Student: The target is Cas2, a bacterial type I-E CRISPR-associated endoribonuclease: MTLTVVVTRDVPDRFRGFLASAMLEIAPGVYTSPNLTKPVRERIWAVLVDWHGVLEQGSVVMTWRDRGSAGNQVIRTLGCPPVTLVEHDGIVLAKRGLHGGEGTDAFCTI

The starting design is an 82-residue minibinder: DEEEEEFPSEYEFDSKDYLIWEAEKMGMPIEEFLRILKRVAKEKFNIEFSVKGDKFYLRKLDGSPFDAIEVLFDMVDEVKNQ

Predicted structure:
Amino acid sequence: MTLTVVVTRDVPDRFRGFLASAMLEIAPGVYTSPNLTKPVRERIWAVLVDWHGVLEQGSVVMTWRDRGSAGNQVIRTLGCPPVTLVEHDGIVLAKRGLHGGEGTDAFCTI
Amino acid sequence: DEEEEEFPSEYEFDSKDYLIWEAEKMGMPIEEFLRILKRVAKEKFNIEFSVKGDKFYLRKLDGSPFDAIEVLFDMVDEVKNQ
């Protein structure tokens, strides 16, 4: 079990109905749960992926602690560019818009 | 303080859209899915399942606590085995 956070922006109403039922809505569009197991979290994400792929509206970010990942967390996004975490000399940095050095990057408005 | 409270024994879910989505994935009419889900919940999970408007409800028949979302997913998976 680990703390999972989901943040949504401008998504259809069904996203709120589902996430508020599965997690605690601590602010508009912000959902947390300290108790999600990996299978439950993966199932929730699969629902969001399918819904977003059809509805193509708004953005979603999901993150949780993961000891095997850079910065000890995993970040998943829908409707906005992925965020790459890199570790350099024990410091974790969020890399966005730096890939390749040219303008293939898009920004997420969360 | 009350942070150590057990899980509730009954829950309200704000959207049937998840259940409709699961039924569509199975190729099953939603009314048939809900009928089977109600039977499975009672027979294998000791849970009363009911629907009112766009909401649905889970209540453990013996009043014991349960983790709502984990159990909901288990019940839906059991419908697939019917």
């Amino acid at each position: 079990m680990t703390l999972t956070v989901v943040v949504t922006r401008d998504v259809p109403d069904r996203f709120r109905g589902f996430l508020a039922s599965a997690m605690l809505e601590i602010a508009p569009g912000v959902y947390t749960s300290p108790n999600l197991t990996k299978p439950v979290r993966e199932r929730i994400w699969a629902v969001l992926v399918d819904w977003h792929g059809v509805l193509e509206q708004g953005s979603v970010v999901m993150t949780w602690r993961d000891r095997g990942s850079a910065g000890n967390q995993v970040i998943r996004t829908l409707g906005c560019p992925p965020v790459t975490l890199v570790e350099h000399d024990g410091i974790v940095l969020a890399k966005r818009g730096l890939h390749g050095g040219e303008g293939t990057d898009a920004f997420c408005t969360i | 303080d009350e942070e150590e409270e057990e899980f509730p024994s009954e829950y309200e879910f704000d959207s049937k859209d998840y259940l409709i989505w699961e039924a569509e994935k199975m190729g099953m009419p939603i009314e048939e899915f809900l009928r089977i889900l109600k039977r499975v919940a009672k027979e294998k999970f000791n849970i009363e399942f009911s629907v009112k408007g766009d909401k649905f409800y889970l209540r453990k028949l013996d009043g014991s606590p349960f983790d709502a979302i984990e159990v909901l997913f288990d019940m839906v998976d059991e419908v697939k085995n019917q």

Where do they meet?

Tutor: Mostly on target helices, where Phe18, Ala22, Val40, Ile44, Val47 and Trp51 offer a nonpolar surface alongside Arg14, Ser21, Arg43 and Asp50. The binder covers it with Tyr18 and Trp21 from helix 1 and Ile69 and Phe73 from helix 3, while its Glu22 and Asp77 form salt bridges with target Arg43. All structures and binding effects here are model predictions, not experimental findings.

Student: Each variant mutates the best binder so far, the parent. What do F13Y and F73I do together?

Tutor: Predicted binding is greatly reduced. In the parent, Phe13 on strand 1 rests against target Ser21, and Phe73 against target Val40, Arg43 and Ile44. The variant cannot be placed reliably, so its contacts are unknown. Isoleucine may fill the ring's space poorly, but the two effects cannot be separated.

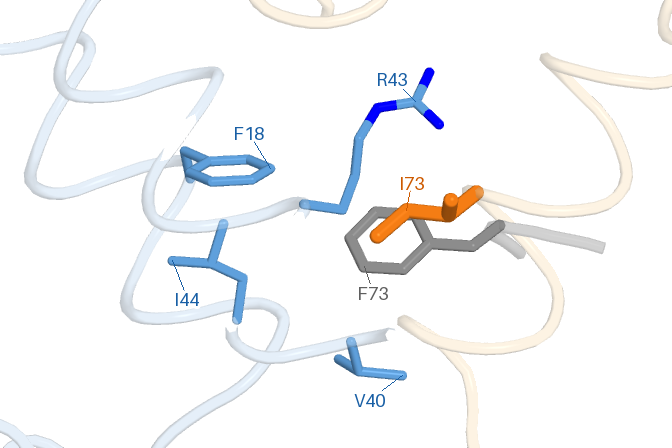
F73I beside target Phe18, Val40, Arg43 and Ile44, with the old side chain gray, the new one orange and target residues blue. Each close-up shows one of several predicted models, with close polar atoms joined by dashes; the text counts only contacts that most of the models share.

Student: What about F7L with E70K?

Tutor: Predicted binding is essentially unchanged, so the parent stays. Loop residue 7 loses a faint contact with target Asn35, while Lys70 on helix 3 meets target Val40 as the glutamate does. Binder Lys25 gains a salt bridge to target Asp50, without evident net benefit.

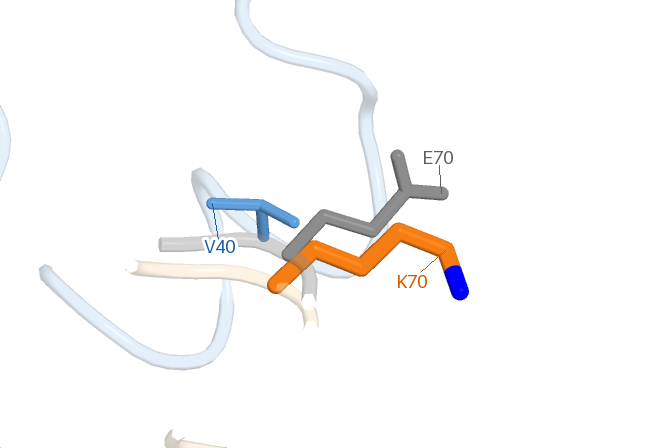
E70K next to target Val40.

Student: And V76F, on helix 3?

Tutor: The modelled interface deteriorates sharply. Either side chain only grazes target Arg43, but binder Tyr18 loses its hydrogen bond to that arginine, and binder Ile69 and Glu70 leave target Val40. The added bulk may disturb the fit of its neighbours.

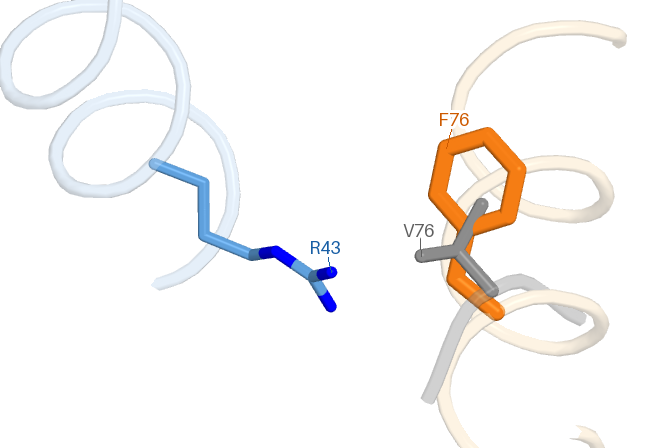
V76F near target Arg43.

Student: How does D77I fare?

Tutor: It scores far below the parent. The salt bridge from helix 3 to target Arg43 gives way to a glancing contact, suggesting that the negative charge matters. Binder Trp21 also trades target Val47 for Val54, and a new salt bridge from binder Lys25 to target Asp50 does not compensate.

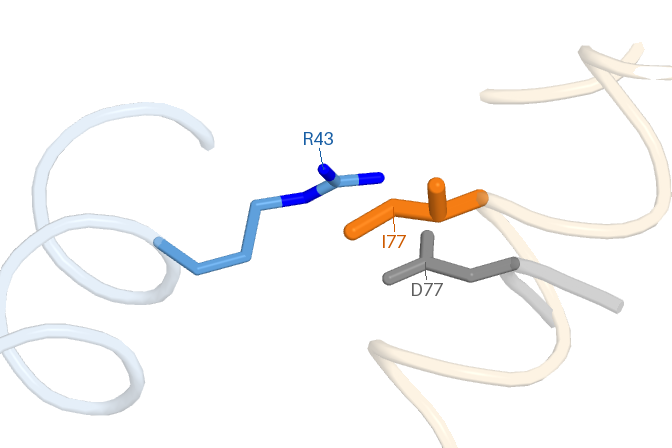
D77I beside target Arg43.

Student: What happens with F73V and D77W?

Tutor: Predicted binding is much weaker, and no dependable arrangement of the complex emerges. The binder gives up both the ring lying against target Val40, Arg43 and Ile44 and a charge partner for Arg43. Either loss could be responsible.

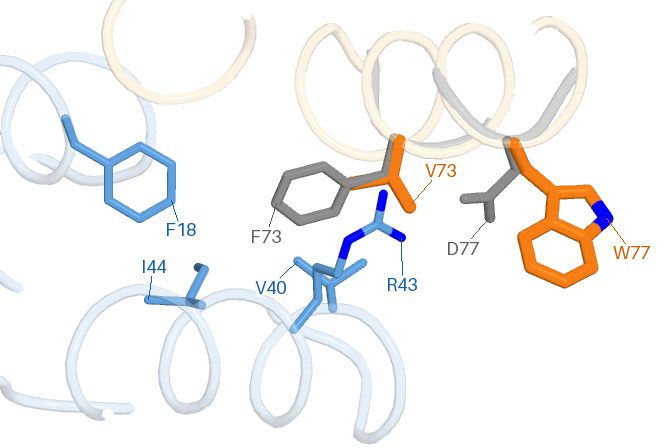
F73V and D77W laid onto the parent's pose, with target Phe18, Val40, Arg43 and Ile44.

Student: What does F13V do?

Tutor: It scores about level with the parent and is not kept. Valine still sits against target Ser21, so an aromatic ring seems dispensable here. Binder Phe7 also settles against target Asn35.

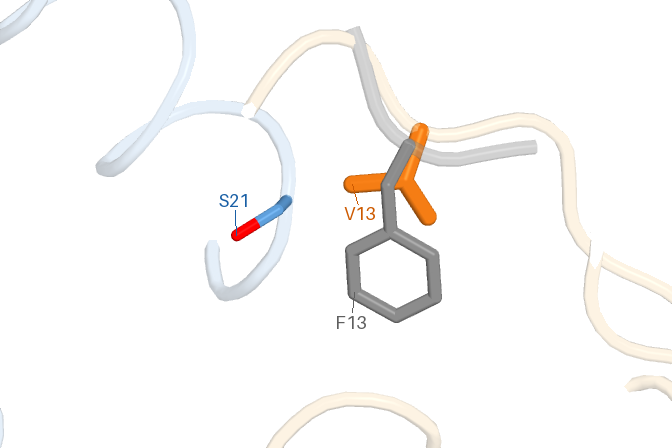
F13V next to target Ser21.

Student: And F13L?

Tutor: Predicted binding is improved, and this becomes the parent. Leucine keeps the contact with target Ser21, and binder Phe7 gains one with target Asn35. Binder Asp14 loses its backbone hydrogen bond to target Ser21, and binder Ile69 leaves target Val40. Leucine's shape may suit the strand position better, but the valine variant gains the same Asn35 contact, so the contacts do not explain the advantage.

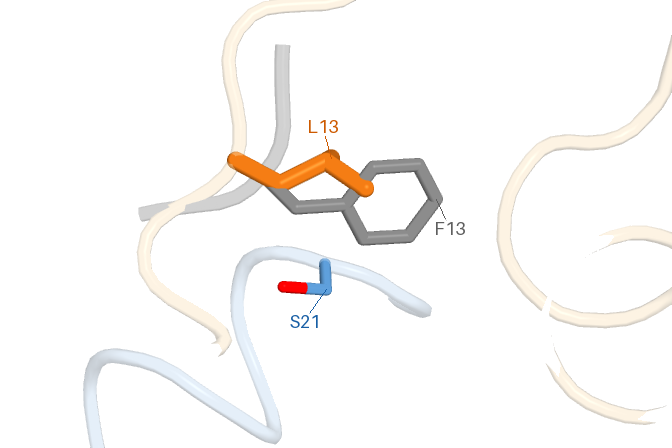
F13L next to target Ser21.

Student: With Leu13 in place, what does F73Y do?

Tutor: The modelled interaction gets much weaker. In this parent, Phe73 touches target Phe18, Val40, Arg43 and Ile44, whereas tyrosine keeps only Val40 and Arg43. Its hydroxyl is probably hard to accommodate among nonpolar side chains. Among other shifts, binder Tyr18 loses target Trp51.

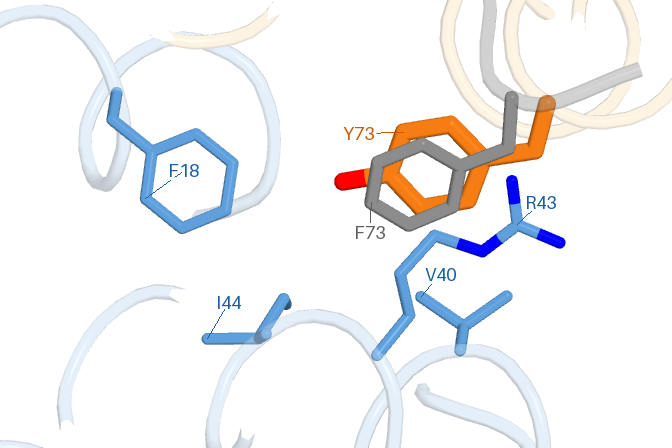
F73Y among target Phe18, Val40, Arg43 and Ile44.

Student: What about D14S, in the loop after strand 1?

Tutor: Predicted binding is about the same, and the parent stays. Aspartate lies against target Gly17, while serine merely brushes target Gly17 and Ser21. That packing apparently contributes little.

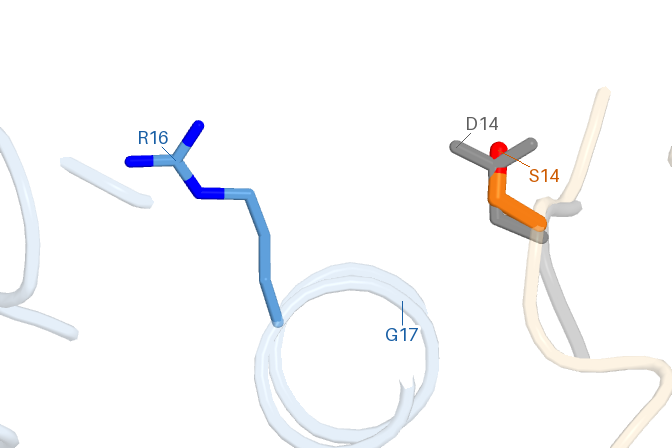
D14S near target Arg16 and Gly17.

Student: How do W21F and I69Y fare together?

Tutor: They score below the parent. Binder Phe21 still meets target Val47, Asp50 and Trp51, but cannot donate tryptophan's hydrogen bond to Asp50. Where Ile69 meets target Ala22, Tyr69 also reaches target Phe18, Ser21 and Ile44 and hydrogen-bonds to the Phe18 backbone. Extra contacts thus guarantee nothing. The lost bond or crowding at 69 could be the cost.

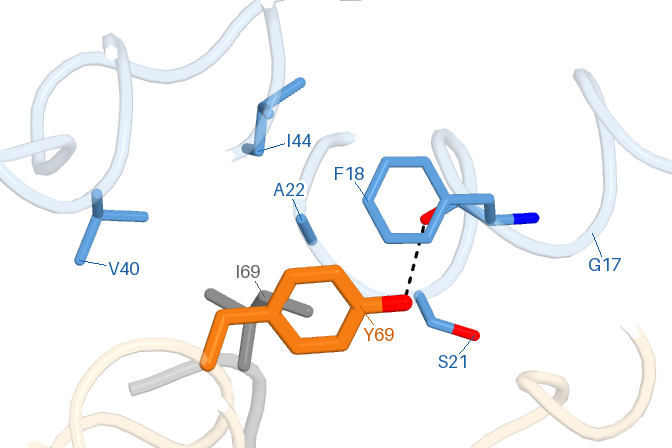
I69Y with target Phe18, Ser21, Ala22 and Ile44 among the surrounding residues.

Student: And W21Y with I30L?

Tutor: The modelled interface improves, and both mutations join Leu13 in the parent. Tyr21 preserves the packing against target Val47, Asp50 and Trp51 and the hydrogen bond to Asp50, while binder Asp14 eases away from target Gly17. A smaller ring that retains a donor may fit better. Position 30 on helix 2 has no lasting target contact before or after, but could act through the fold, so neither mutation earns sole credit.

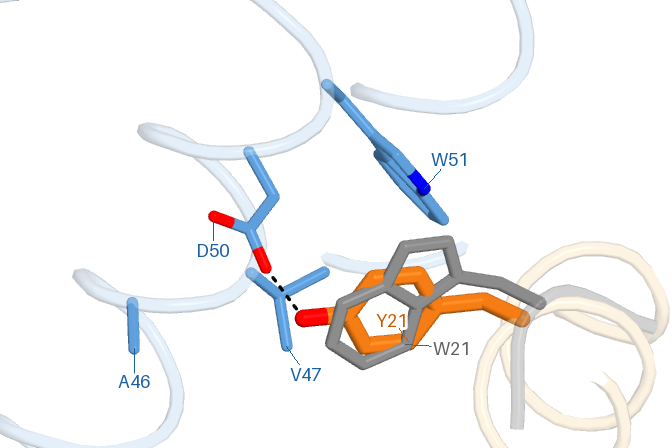
W21Y beside target Ala46, Val47, Asp50 and Trp51.

Student: What does E6F do?

Tutor: Predicted binding is effectively unchanged, and it is not carried forward. Neither glutamate nor phenylalanine at this loop position engages the target consistently, which probably explains the indifference.

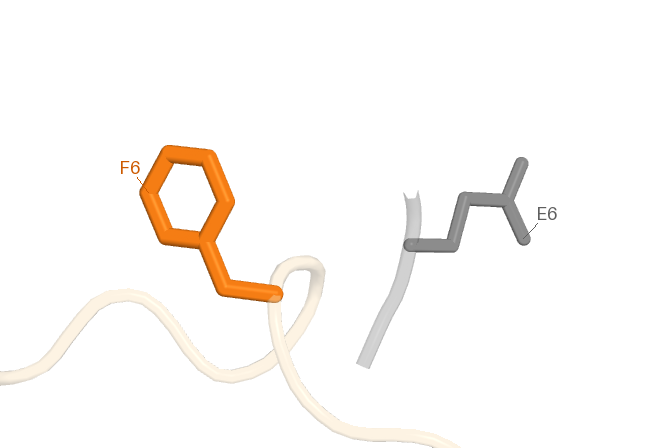
E6F, with the parent laid onto the variant's pose and no target residue close enough to draw.

Student: Suppose E6F comes with D14R?

Tutor: The pair scores about level with the parent, which stays. Binder residue 6 remains out of contact. Asp14 skims target Gly17, Phe18 and Ser21, and arginine skims just the first two. Binder Ser15 loses its hydrogen bond to target Ser21 at no clear net cost.

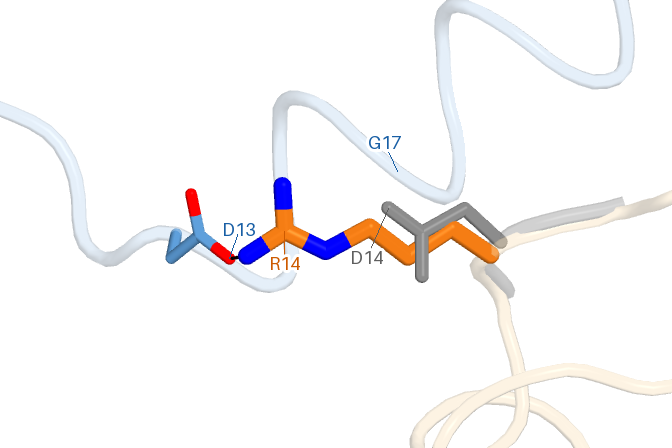
D14R near target Asp13 and Gly17.

Student: What about D14L with F73Y?

Tutor: Predicted binding is reduced. Leu14 gives up the aspartate's light contacts, and Tyr73 again loses target Phe18 and Ile44. Binder Leu13 and Ser15 part from target Ser21, and binder Tyr18 from target Trp51. The earlier result for F73Y alone makes it the likelier cause, though D14L may contribute.

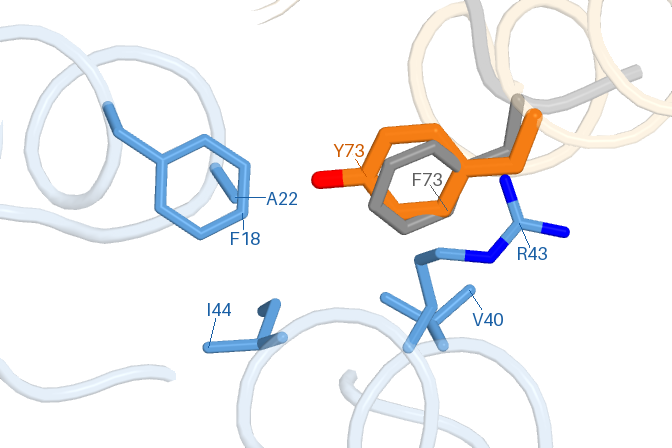
F73Y among target Phe18, Ala22, Val40, Arg43 and Ile44.

Student: And S15R with M26L?

Tutor: The modelled interface deteriorates. Loop residue Ser15 hydrogen-bonds to target Ser21, while arginine finds no stable partner, and binder Tyr18 loses target Trp51. Position 26 on helix 1 stays off the interface, though an indirect effect is possible.

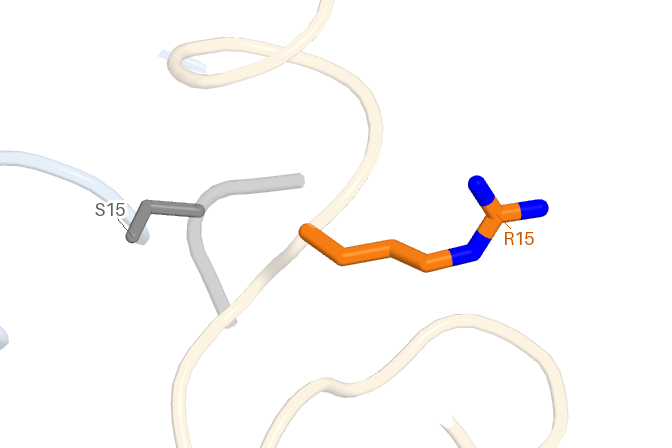
S15R, with the parent laid onto the variant's pose and no target residue near enough to show.

Student: How does Y21R fare?

Tutor: Predicted binding is weaker. Arginine forms a salt bridge with target Asp50 but gives up the ring's packing against target Val47, Asp50 and Trp51. Binder Glu22 also loses its salt bridge to target Arg43. A charge pair seems a poor substitute for covering that nonpolar patch.

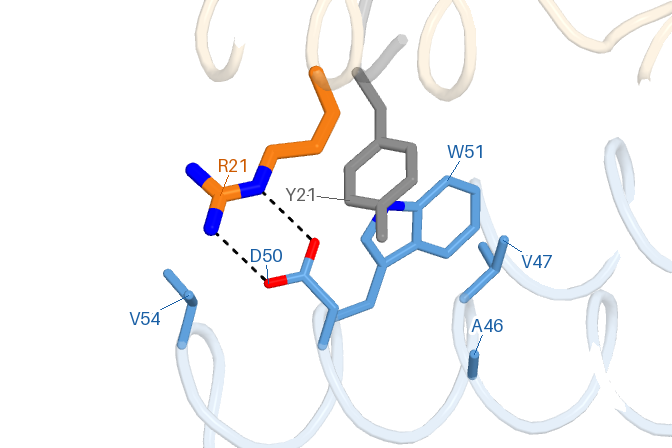
Y21R beside target Ala46, Val47, Asp50, Trp51 and Val54.

Student: What does S15R do alone?

Tutor: It scores below the parent. In place of serine's hydrogen bond to target Ser21, arginine meets target Gly17 and forms a salt bridge with target Asp13, while binder Asp17 gains one with target Arg14. Exposed salt bridges often add little because water competes for the charges. Since E6F with D14R loses the serine's bond without a clear penalty, arginine's bulk or charge may be part of the problem.

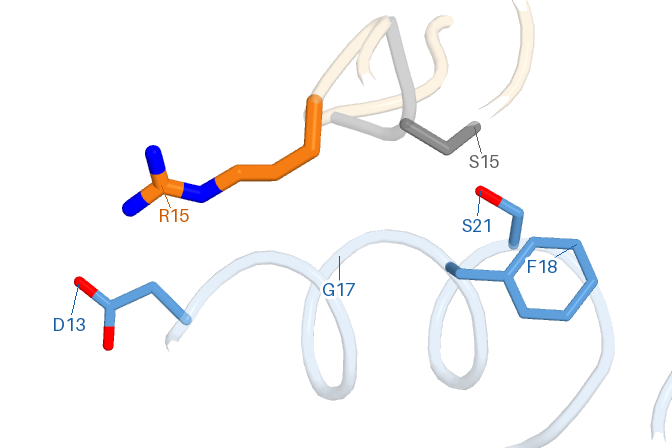
S15R near target Asp13, Gly17, Phe18 and Ser21.

Student: Which design comes out best overall?

Tutor: The one carrying F13L, W21Y and I30L, whose predicted binding is much stronger than the starting design's and whose interface is modelled with confidence: DEEEEEFPSEYELDSKDYLIYEAEKMGMPLEEFLRILKRVAKEKFNIEFSVKGDKFYLRKLDGSPFDAIEVLFDMVDEVKNQ

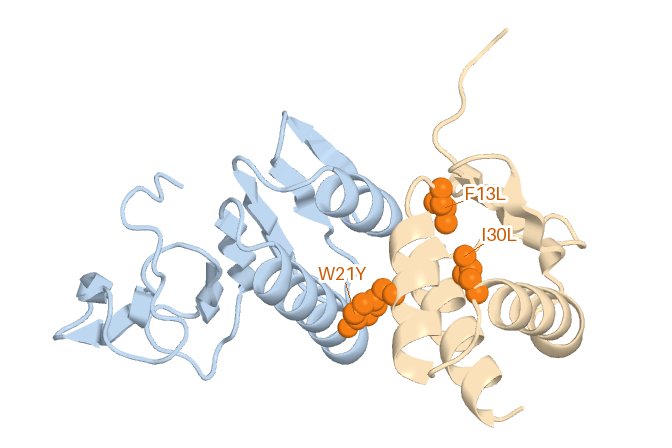
The final complex, with the target pale blue, the binder pale orange and side chains that differ from the start as orange spheres.

Student: What does this target want from a binder?

Tutor: The predictions favor aromatic rings over its nonpolar surface and acidic partners for its Arg43. Binder position 73 suits phenylalanine, against target Phe18, Val40, Arg43 and Ile44. Position 21 suits a ring with a hydrogen-bond donor, such as tyrosine, covering target Val47 and Trp51 while bonding to Asp50. Binder Tyr18 spans target Phe18, Val47 and Trp51, and joins binder Glu22 and Asp77 in holding target Arg43, although only Asp77 of those three is varied here.

At the edge, the predictions favor binder Leu13 and a small, polar Ser15 beside target Ser21, with binder Ile69 on target Ala22. Binder positions 6, 7, 14 and 70 appear more tolerant. The changes to avoid are a hydroxyl or, probably, a smaller side chain at 73, a bulky ring at 76, loss of the acid at 77, and arginine at 15 or 21, even when it brings a new salt bridge.